# Swap by swap: a nanobody against a peptidase A2 protein

The target is a peptidase A2 domain-containing protein from Paenibacillaceae.

Target sequence: MRIQIQNGLPIVSMTLKQDQKSIHLTNVLFDTGCAATVFDTDLLSRIGIQIDFMNGKAKRMYGIGGTSEICYEQIIPNLKIDTIQFTSFPIQLGSIQEPYGFDGILGIDFMLRAKLKADFESLQIFYSS

Starting nanobody, numbered sequentially rather than by an antibody scheme: QVQLVESGGGLVQAGGSLRLSCAASGIDFPLFLVAWYRQDPGKQRALVARIGPLGKTDYDDSVKGRFTISRDNAKNTVHLQMNSLKPEDTAVYYCNAVRAFRNLNYWGQGTQVTVSS

Computed backbone of the complex, before any changes:
Amino acid sequence: MRIQIQNGLPIVSMTLKQDQKSIHLTNVLFDTGCAATVFDTDLLSRIGIQIDFMNGKAKRMYGIGGTSEICYEQIIPNLKIDTIQFTSFPIQLGSIQEPYGFDGILGIDFMLRAKLKADFESLQIFYSS
Amino acid sequence: QVQLVESGGGLVQAGGSLRLSCAASGIDFPLFLVAWYRQDPGKQRALVARIGPLGKTDYDDSVKGRFTISRDNAKNTVHLQMNSLKPEDTAVYYCNAVRAFRNLNYWGQGTQVTVSS
């Protein structure tokens, strides 16, 4: 996983795969200050990951101007992120591409599960075995 | 301590220009969605322009072509260049910064813009 510095921010690219569908995301923020991993709702719908209104949890978040917007937290079975297969992984789905320009935000939850090492000298992220 | 400090407001004649600035401290500013809002007496605040962390902009229709929002993440500042000002642009202008997935929402104190005919 390569890091690109865009506007002073660490941006990564990754491929998400579920079942037989995949999507390549190029504007994912690497954010050690975010507890939960988020992906854009519309982008993940392209690989069949939909908001689960039955079993997901709605969470309030701030929109611009402090308005109330909703994202959904749900567990995704058998999600592959790059080379790592997750039997189950909780993610948040929300509208982030339109206002922020991010395809997703990688939080601490992913980093701990994937046992990542980030090297800002080489601008690379390594998965530990 | 988080602070958003607006500056650059004032009195200007119609057709003139002003440049508003918002200086942020105490936050990781490059990660925030930042906007300018206006408030008329007795009304709720209304979006004027917004800019995302990667530079994507959006404008209220009434200011398109006249106002330009920009950000300098190295200096933790956002600007609103206001050209071709009209008396209808008279309002208090507020800087807003939001980071939704960290549950953070901050406002500045506001700066008065007055456009005389």

Every structure and binding outcome here is a computed prediction, not a lab measurement.

## 1. P30H, L33G and N96G

In the starting design, our first template, Pro30 touches target Leu9, Leu33 meets target Ile64, Pro99 and Tyr100, and Asn96 hydrogen-bonds to target Gly65. Would this variant bind less well?

Yes, far less well by prediction, and it has no reliable docked position. The glycines probably remove packing and loosen the scaffold, though no swap is tested alone.

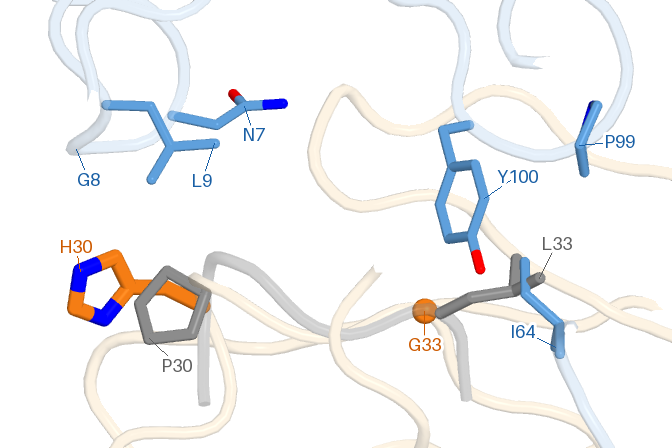
L33G and P30H near target Leu9, Ile64 and Tyr100, with old side chains gray, new ones orange and target residues blue. In every panel, a dashed line is a polar contact in that particular model; the text goes by what most predictions agree on, which may be fewer bonds.

## 2. L31D, G52L and P53S

Leu31 rests against target Leu9 and Leu29, Gly52 grazes target Pro99 and Tyr100, and Pro53 lies against target Tyr100 and Phe102. Are these swaps neutral for binding?

No, they are predicted to be very detrimental. The complex is too uncertain to read, but polar replacements at 31 and 53 may suit these hydrophobic patches poorly.

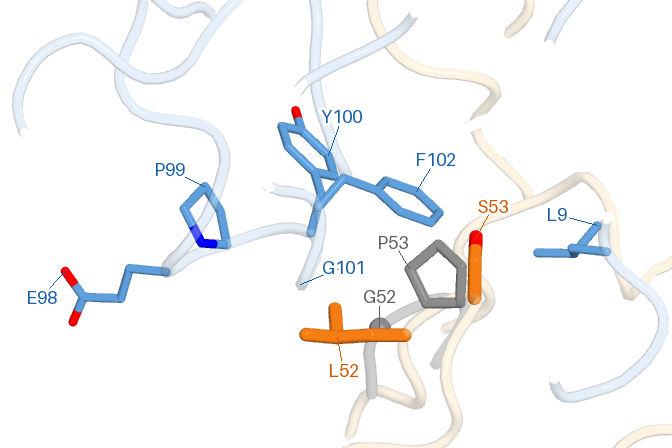
P53S and G52L near target Pro99, Tyr100 and Phe102.

## 3. L31Q and N105D

Leu31 covers the two target leucines, while Asn105 leans on target Tyr62. Do these swaps tighten or loosen the modelled complex?

They loosen it greatly. Gln31 keeps only target Leu9, Asp105 leaves the tyrosine, and packing around target Ile64 and Gly65 thins. Lost contact across several patches is the likely cost.

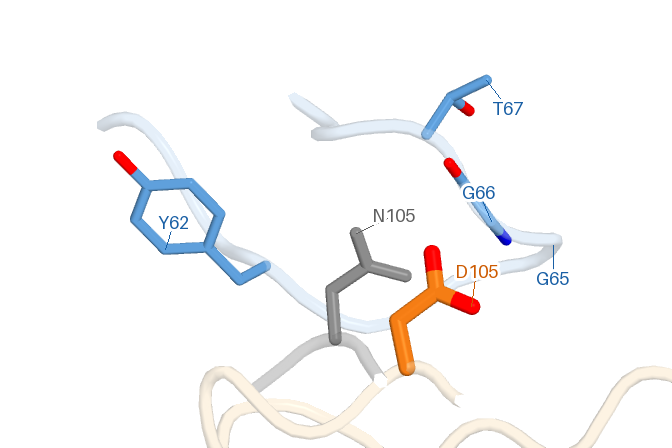
N105D near target Tyr62, Gly66 and Thr67.

## 4. L31I, L54I and V98A

Leu31 sits on the same leucine pair, Leu54 contacts target Asn7 and Phe102, and Val98 spans target Tyr62 to Ile64. Does this variant bind more tightly than the template?

No, predicted binding is weaker. Ile31 keeps both leucines and Ile54 finds new neighbors, but backbone hydrogen bonds to target Asn7 and Tyr100 disappear. The smaller Ala98 reaches only target Ile64, which may add to the loss.

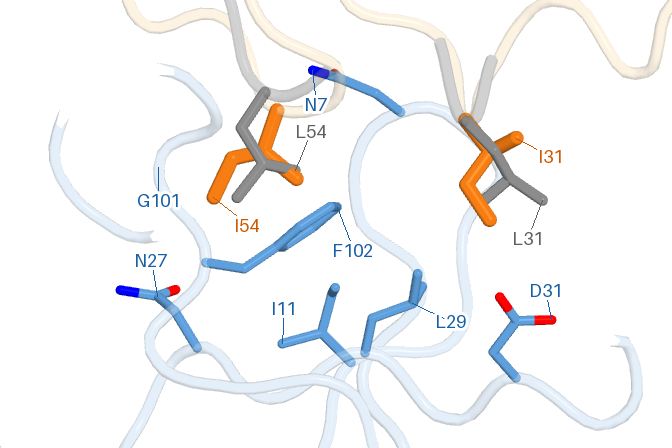
L54I and L31I near target Asn7, Leu29 and Phe102.

## 5. F101M and L104K

In CDR3, Phe101 nestles among target Val38, Met61, Cys71, Ile96 and Ile105, while Leu104 skims target Tyr62. Would this variant bind less well?

No, it is predicted to bind better, and it becomes the template. Met101 keeps target Val38, Cys71 and Ile96 and adds Gln92, while Lys104 stays peripheral. Binder Arg102 gains a salt bridge to target Asp31. Flexible methionine may fit the pocket more easily than a rigid ring, though either swap could contribute.

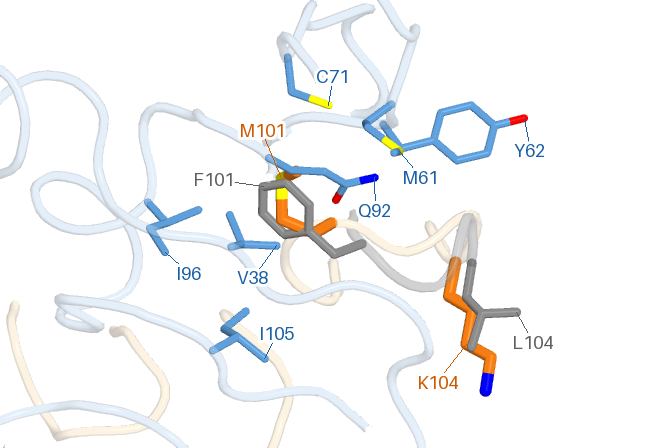
F101M and L104K near target Val38, Tyr62, Cys71 and Gln92.

## 6. P53Q, N103K and K104L

Pro53 meets target Tyr100 and Phe102. Asn103 touches target Tyr62, which Lys104 only brushes. Is this combination neutral?

No, it is strongly detrimental in the model. Gln53 trades target Tyr100 for Leu9, and binder Arg102 loses its salt bridge. Lys103 keeps its tyrosine contact and Leu104 makes no steady one. Losing proline's rigidity in CDR2 may be part of the problem.

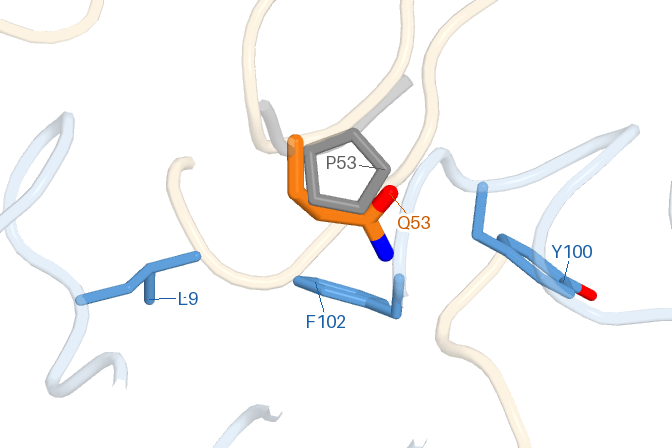
P53Q near target Leu9, Tyr100 and Phe102.

## 7. P30A and M101F

Pro30 rests on target Leu9, and Met101 occupies the pocket around target Val38. Does the computed complex tighten or loosen?

It loosens sharply. Ala30 hardly reaches its partner, binder Leu31 loses target Leu29, and Phe101 returns to the pocket. Proline may hold CDR1 in shape, but its removal cannot be separated from the reversal at 101.

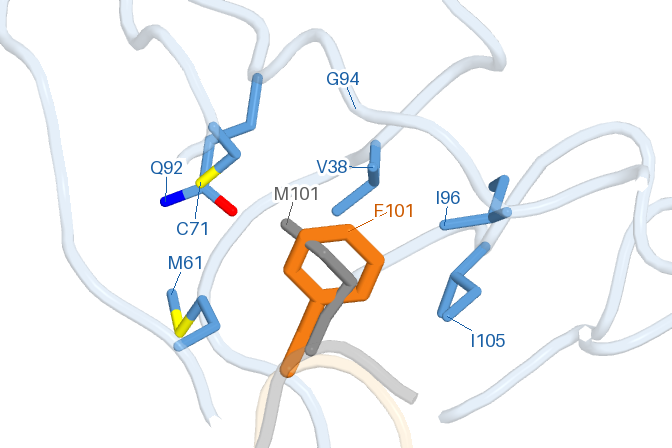
M101F near target Val38, Met61, Cys71 and Ile96.

## 8. L31G and V98L

Leu31 contacts target Leu9 and Leu29, and Val98 contacts target Gly63 and Ile64. Does this variant bind more tightly?

No, modelled binding is weaker. Gly31 all but abandons the leucines, Leu98 shifts toward target Gly66 and Thr67, and binder Tyr37 loses its hydrogen bond to target Gly65. One site is plausibly left underfilled and the other crowded.

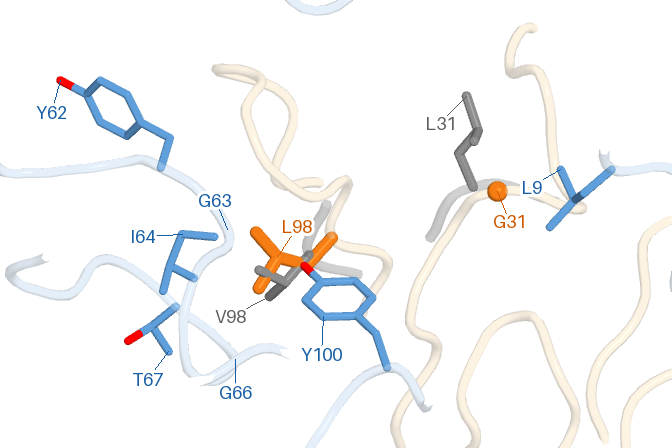
V98L and L31G near target Leu9, Gly63, Ile64 and Gly66.

## 9. R102P and N103E

Arg102 forms a salt bridge with target Asp31 and a hydrogen bond to target Gly33, while Asn103 touches target Tyr62. Would this variant bind less well?

No, predicted binding improves, and both swaps join the template. Pro102 gives up those bonds, but Glu103 pairs with target Arg60 and lies along Met61 and Tyr62. Binder Ala100 gains a backbone-to-backbone hydrogen bond with target Tyr62. Together, a stiffer loop and a new charge pair may align CDR3 with this strand.

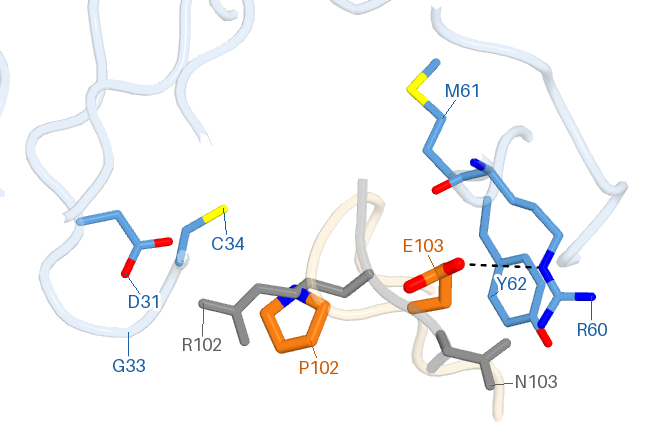
N103E and R102P near target Asp31, Gly33, Arg60 and Tyr62.

## 10. L31Y, G52N and K104L

Leu31 covers target Leu9 and Leu29, Gly52 scarcely meets target Pro99 and Tyr100, and Lys104 grazes target Tyr62. Is the change neutral?

No, it is predicted to be beneficial, and this variant becomes the template. Tyr31 keeps both leucines and reaches target Asp31, Asn52 settles against target Tyr100, and Leu104 remains marginal. The gain may come from filling spare room while preserving hydrophobic contact.

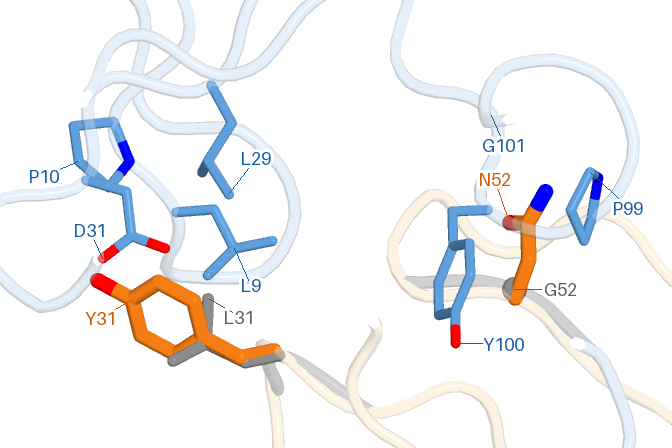
L31Y and G52N near target Leu9, Leu29, Asp31 and Tyr100.

## 11. P30I, N52M and E103Y

Pro30 touches target Leu9, Asn52 touches target Tyr100, and Glu103 pairs with target Arg60. Do these swaps tighten or loosen the modelled complex?

They loosen it considerably. All three new side chains make contact, and Tyr103 hydrogen-bonds to target Gln92. But the salt bridge is gone and binder Tyr31 loses target Leu29 and Asp31, which probably outweighs the additions.

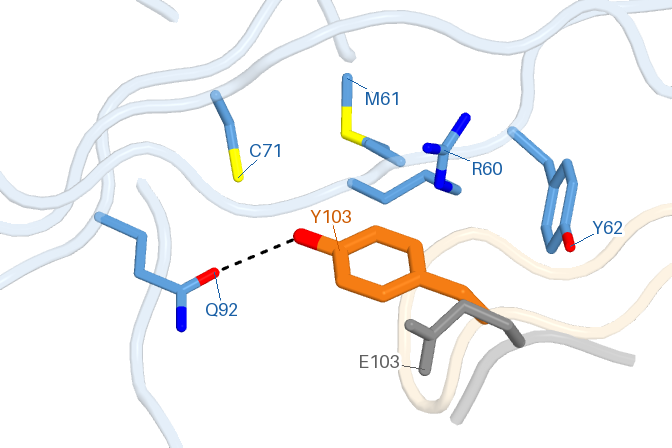
E103Y near target Arg60, Tyr62 and Gln92.

## 12. L33R and L104M

Leu33 lies against target Ile64 and Tyr100, while Leu104 brushes target Tyr62. Does this variant bind more tightly?

No, predicted binding is much weaker. Met104 stays peripheral and Arg33 adds a hydrogen bond to target Gly63, but binder Ala100 loses its bonds to target Tyr62 and Tyr100. Fitting a long, charged residue into this hydrophobic spot may displace CDR3.

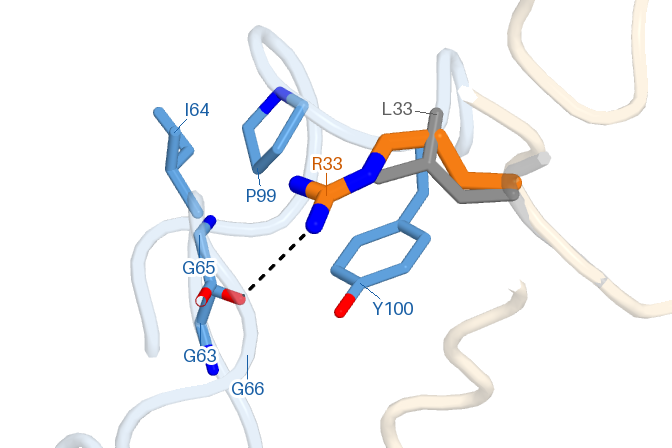
L33R near target Gly63, Ile64 and Tyr100.

## 13. L54Y and E103D

Leu54 fits among target Ile11, Asn27, Gly101 and Phe102, and Glu103 reaches target Arg60. Would this variant bind less well?

Yes, far less well in the model, which cannot place it with confidence. Tyrosine may be too bulky and aspartate too short, but there are no dependable contacts to check.

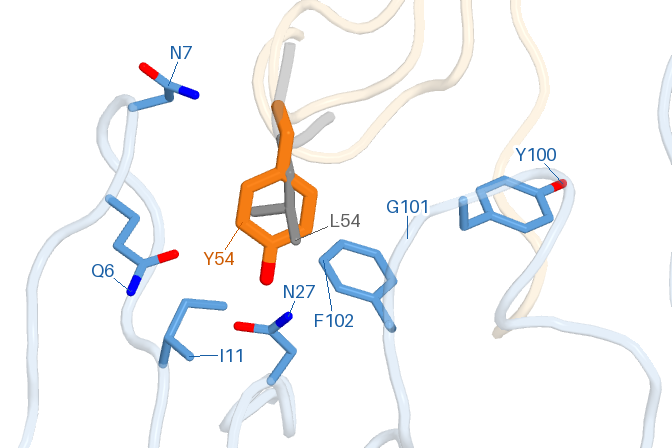
L54Y near target Ile11, Asn27 and Phe102.

## 14. V98Q and A100P

Val98 touches target Tyr62, and the backbone of Ala100 bonds to target Tyr62 and Tyr100. Are these swaps neutral?

No, the predicted loss is large. Gln98 moves to target Ile64, and Pro100 touches both tyrosines but bonds to neither. Proline lacks an amide hydrogen and restricts the backbone, so it may disrupt the pairing.

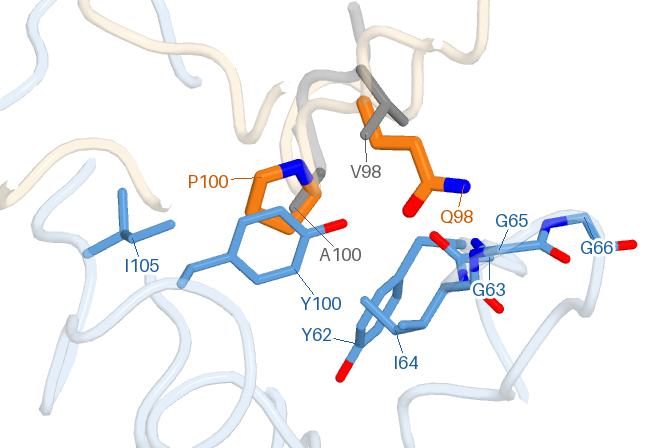
V98Q and A100P near target Tyr62, Ile64 and Tyr100.

## 15. R99Q and E103I

Arg99 and Glu103 form salt bridges with target Asp31 and Arg60, respectively. Does replacing them tighten or loosen the computed complex?

It loosens it markedly. Gln99 only skims target Tyr100, while Ile103 keeps target Met61 and Tyr62. Both bridges vanish along with binder Ala100's hydrogen bonds, suggesting that the charges help position the loop.

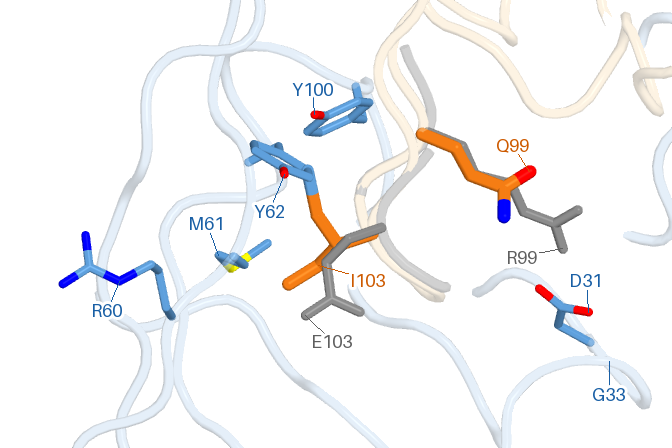
E103I and R99Q near target Asp31, Arg60 and Tyr62.

## 16. V98I and R99H

Val98 leans on target Tyr62, and Arg99 pairs with target Asp31. Is this variant a tighter binder?

No, it is expected to be far weaker. Ile98 shifts to target Ile64 and Tyr100, His99 makes no salt bridge, and binder Ala100 again loses its bonds. Histidine, shorter and mostly uncharged, is probably a poor substitute for arginine, though extra bulk at 98 may also matter.

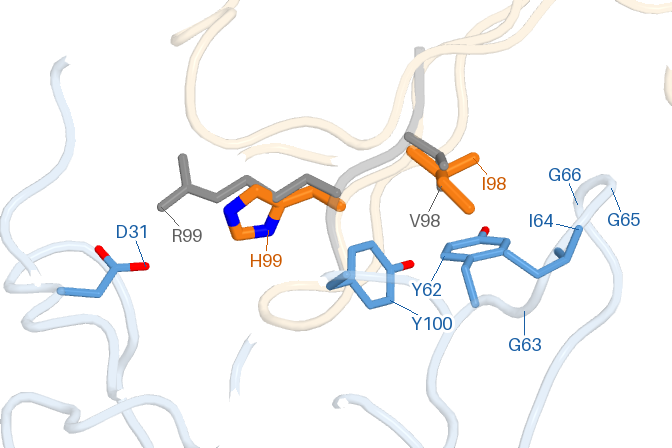
V98I and R99H near target Asp31, Tyr62, Ile64 and Tyr100.

## 17. N52Y and L54V

In CDR2, Asn52 meets target Tyr100, and Leu54 fills the patch around target Ile11 and Phe102. Would this variant bind less well?

Yes, predicted binding falls steeply, with no trustworthy arrangement to explain why. Tyrosine could crowd its site while valine leaves a gap.

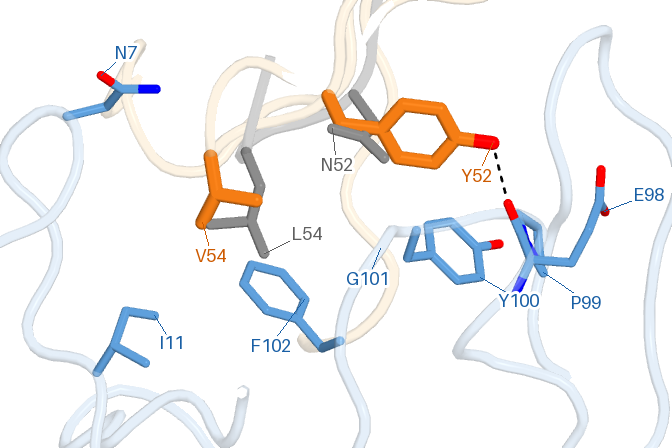
L54V and N52Y near target Ile11, Tyr100 and Phe102.

## 18. N52D and M101R

Asn52 rests on target Tyr100, and Met101 sits among target Cys34, Val38, Met61 and Cys71. Is this pair of swaps neutral for binding?

No, it is highly detrimental in the model. Asp52 keeps its contact. Arg101 hydrogen-bonds to the target's Gln92 and Arg60 backbone but leaves Val38 and Cys71, and binder Ala100 loses its bond to target Tyr62. The new bonds probably cannot repay the cost of charge in a hydrophobic pocket.

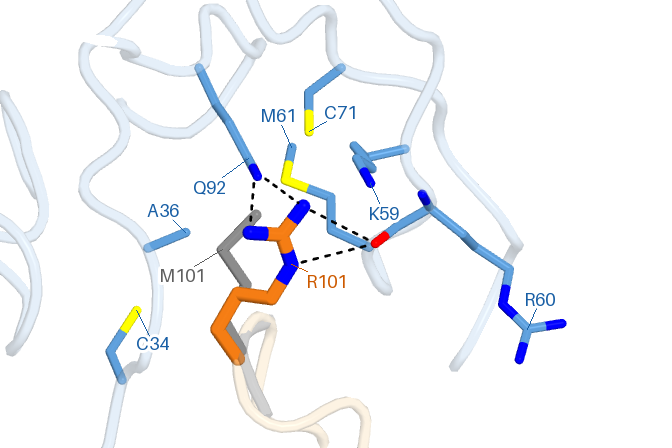
M101R near target Cys34, Arg60, Met61 and Gln92.

## What this target wants

The best design is variant 10, predicted to bind far better than the start, with a confidently modelled interface. It carries L31Y, G52N, F101M, R102P and N103E, with position 104 back to leucine.

Final sequence: QVQLVESGGGLVQAGGSLRLSCAASGIDFPYFLVAWYRQDPGKQRALVARINPLGKTDYDDSVKGRFTISRDNAKNTVHLQMNSLKPEDTAVYYCNAVRAMPELNYWGQGTQVTVSS

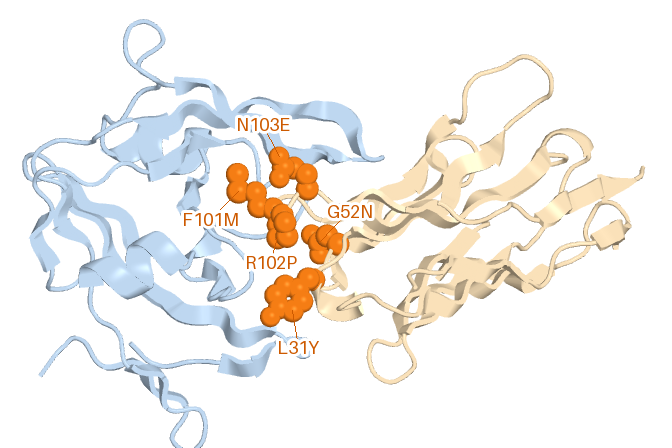
The final complex, with the target pale blue, the binder pale orange and side chains that differ from the start as orange spheres.

Because swaps always come in groups, preferences at single positions are inferences. In CDR3, the predictions favor Ala100 pairing its backbone with target Tyr62, flanked by complementary charges: Arg99 for target Asp31 and Glu103 for target Arg60. They also favor compact valine at 98, flexible, hydrophobic methionine at 101 and proline at 102.

In the other loops, they favor Pro30 and a large residue such as Tyr31 over the target's leucine patch, Leu33 against target Ile64, and modestly sized Asn52 with Pro53 and Leu54 around target Tyr100 and Phe102. Framework Tyr37 and Trp107 hold target Gly65.

They disfavor trimming hydrophobic anchors to glycine, putting charge at 31, 33 or 101, and giving up the salt bridges at 99 and 103. Even variants that gain side-chain hydrogen bonds fare poorly in the model when CDR3 loses its backbone pairing.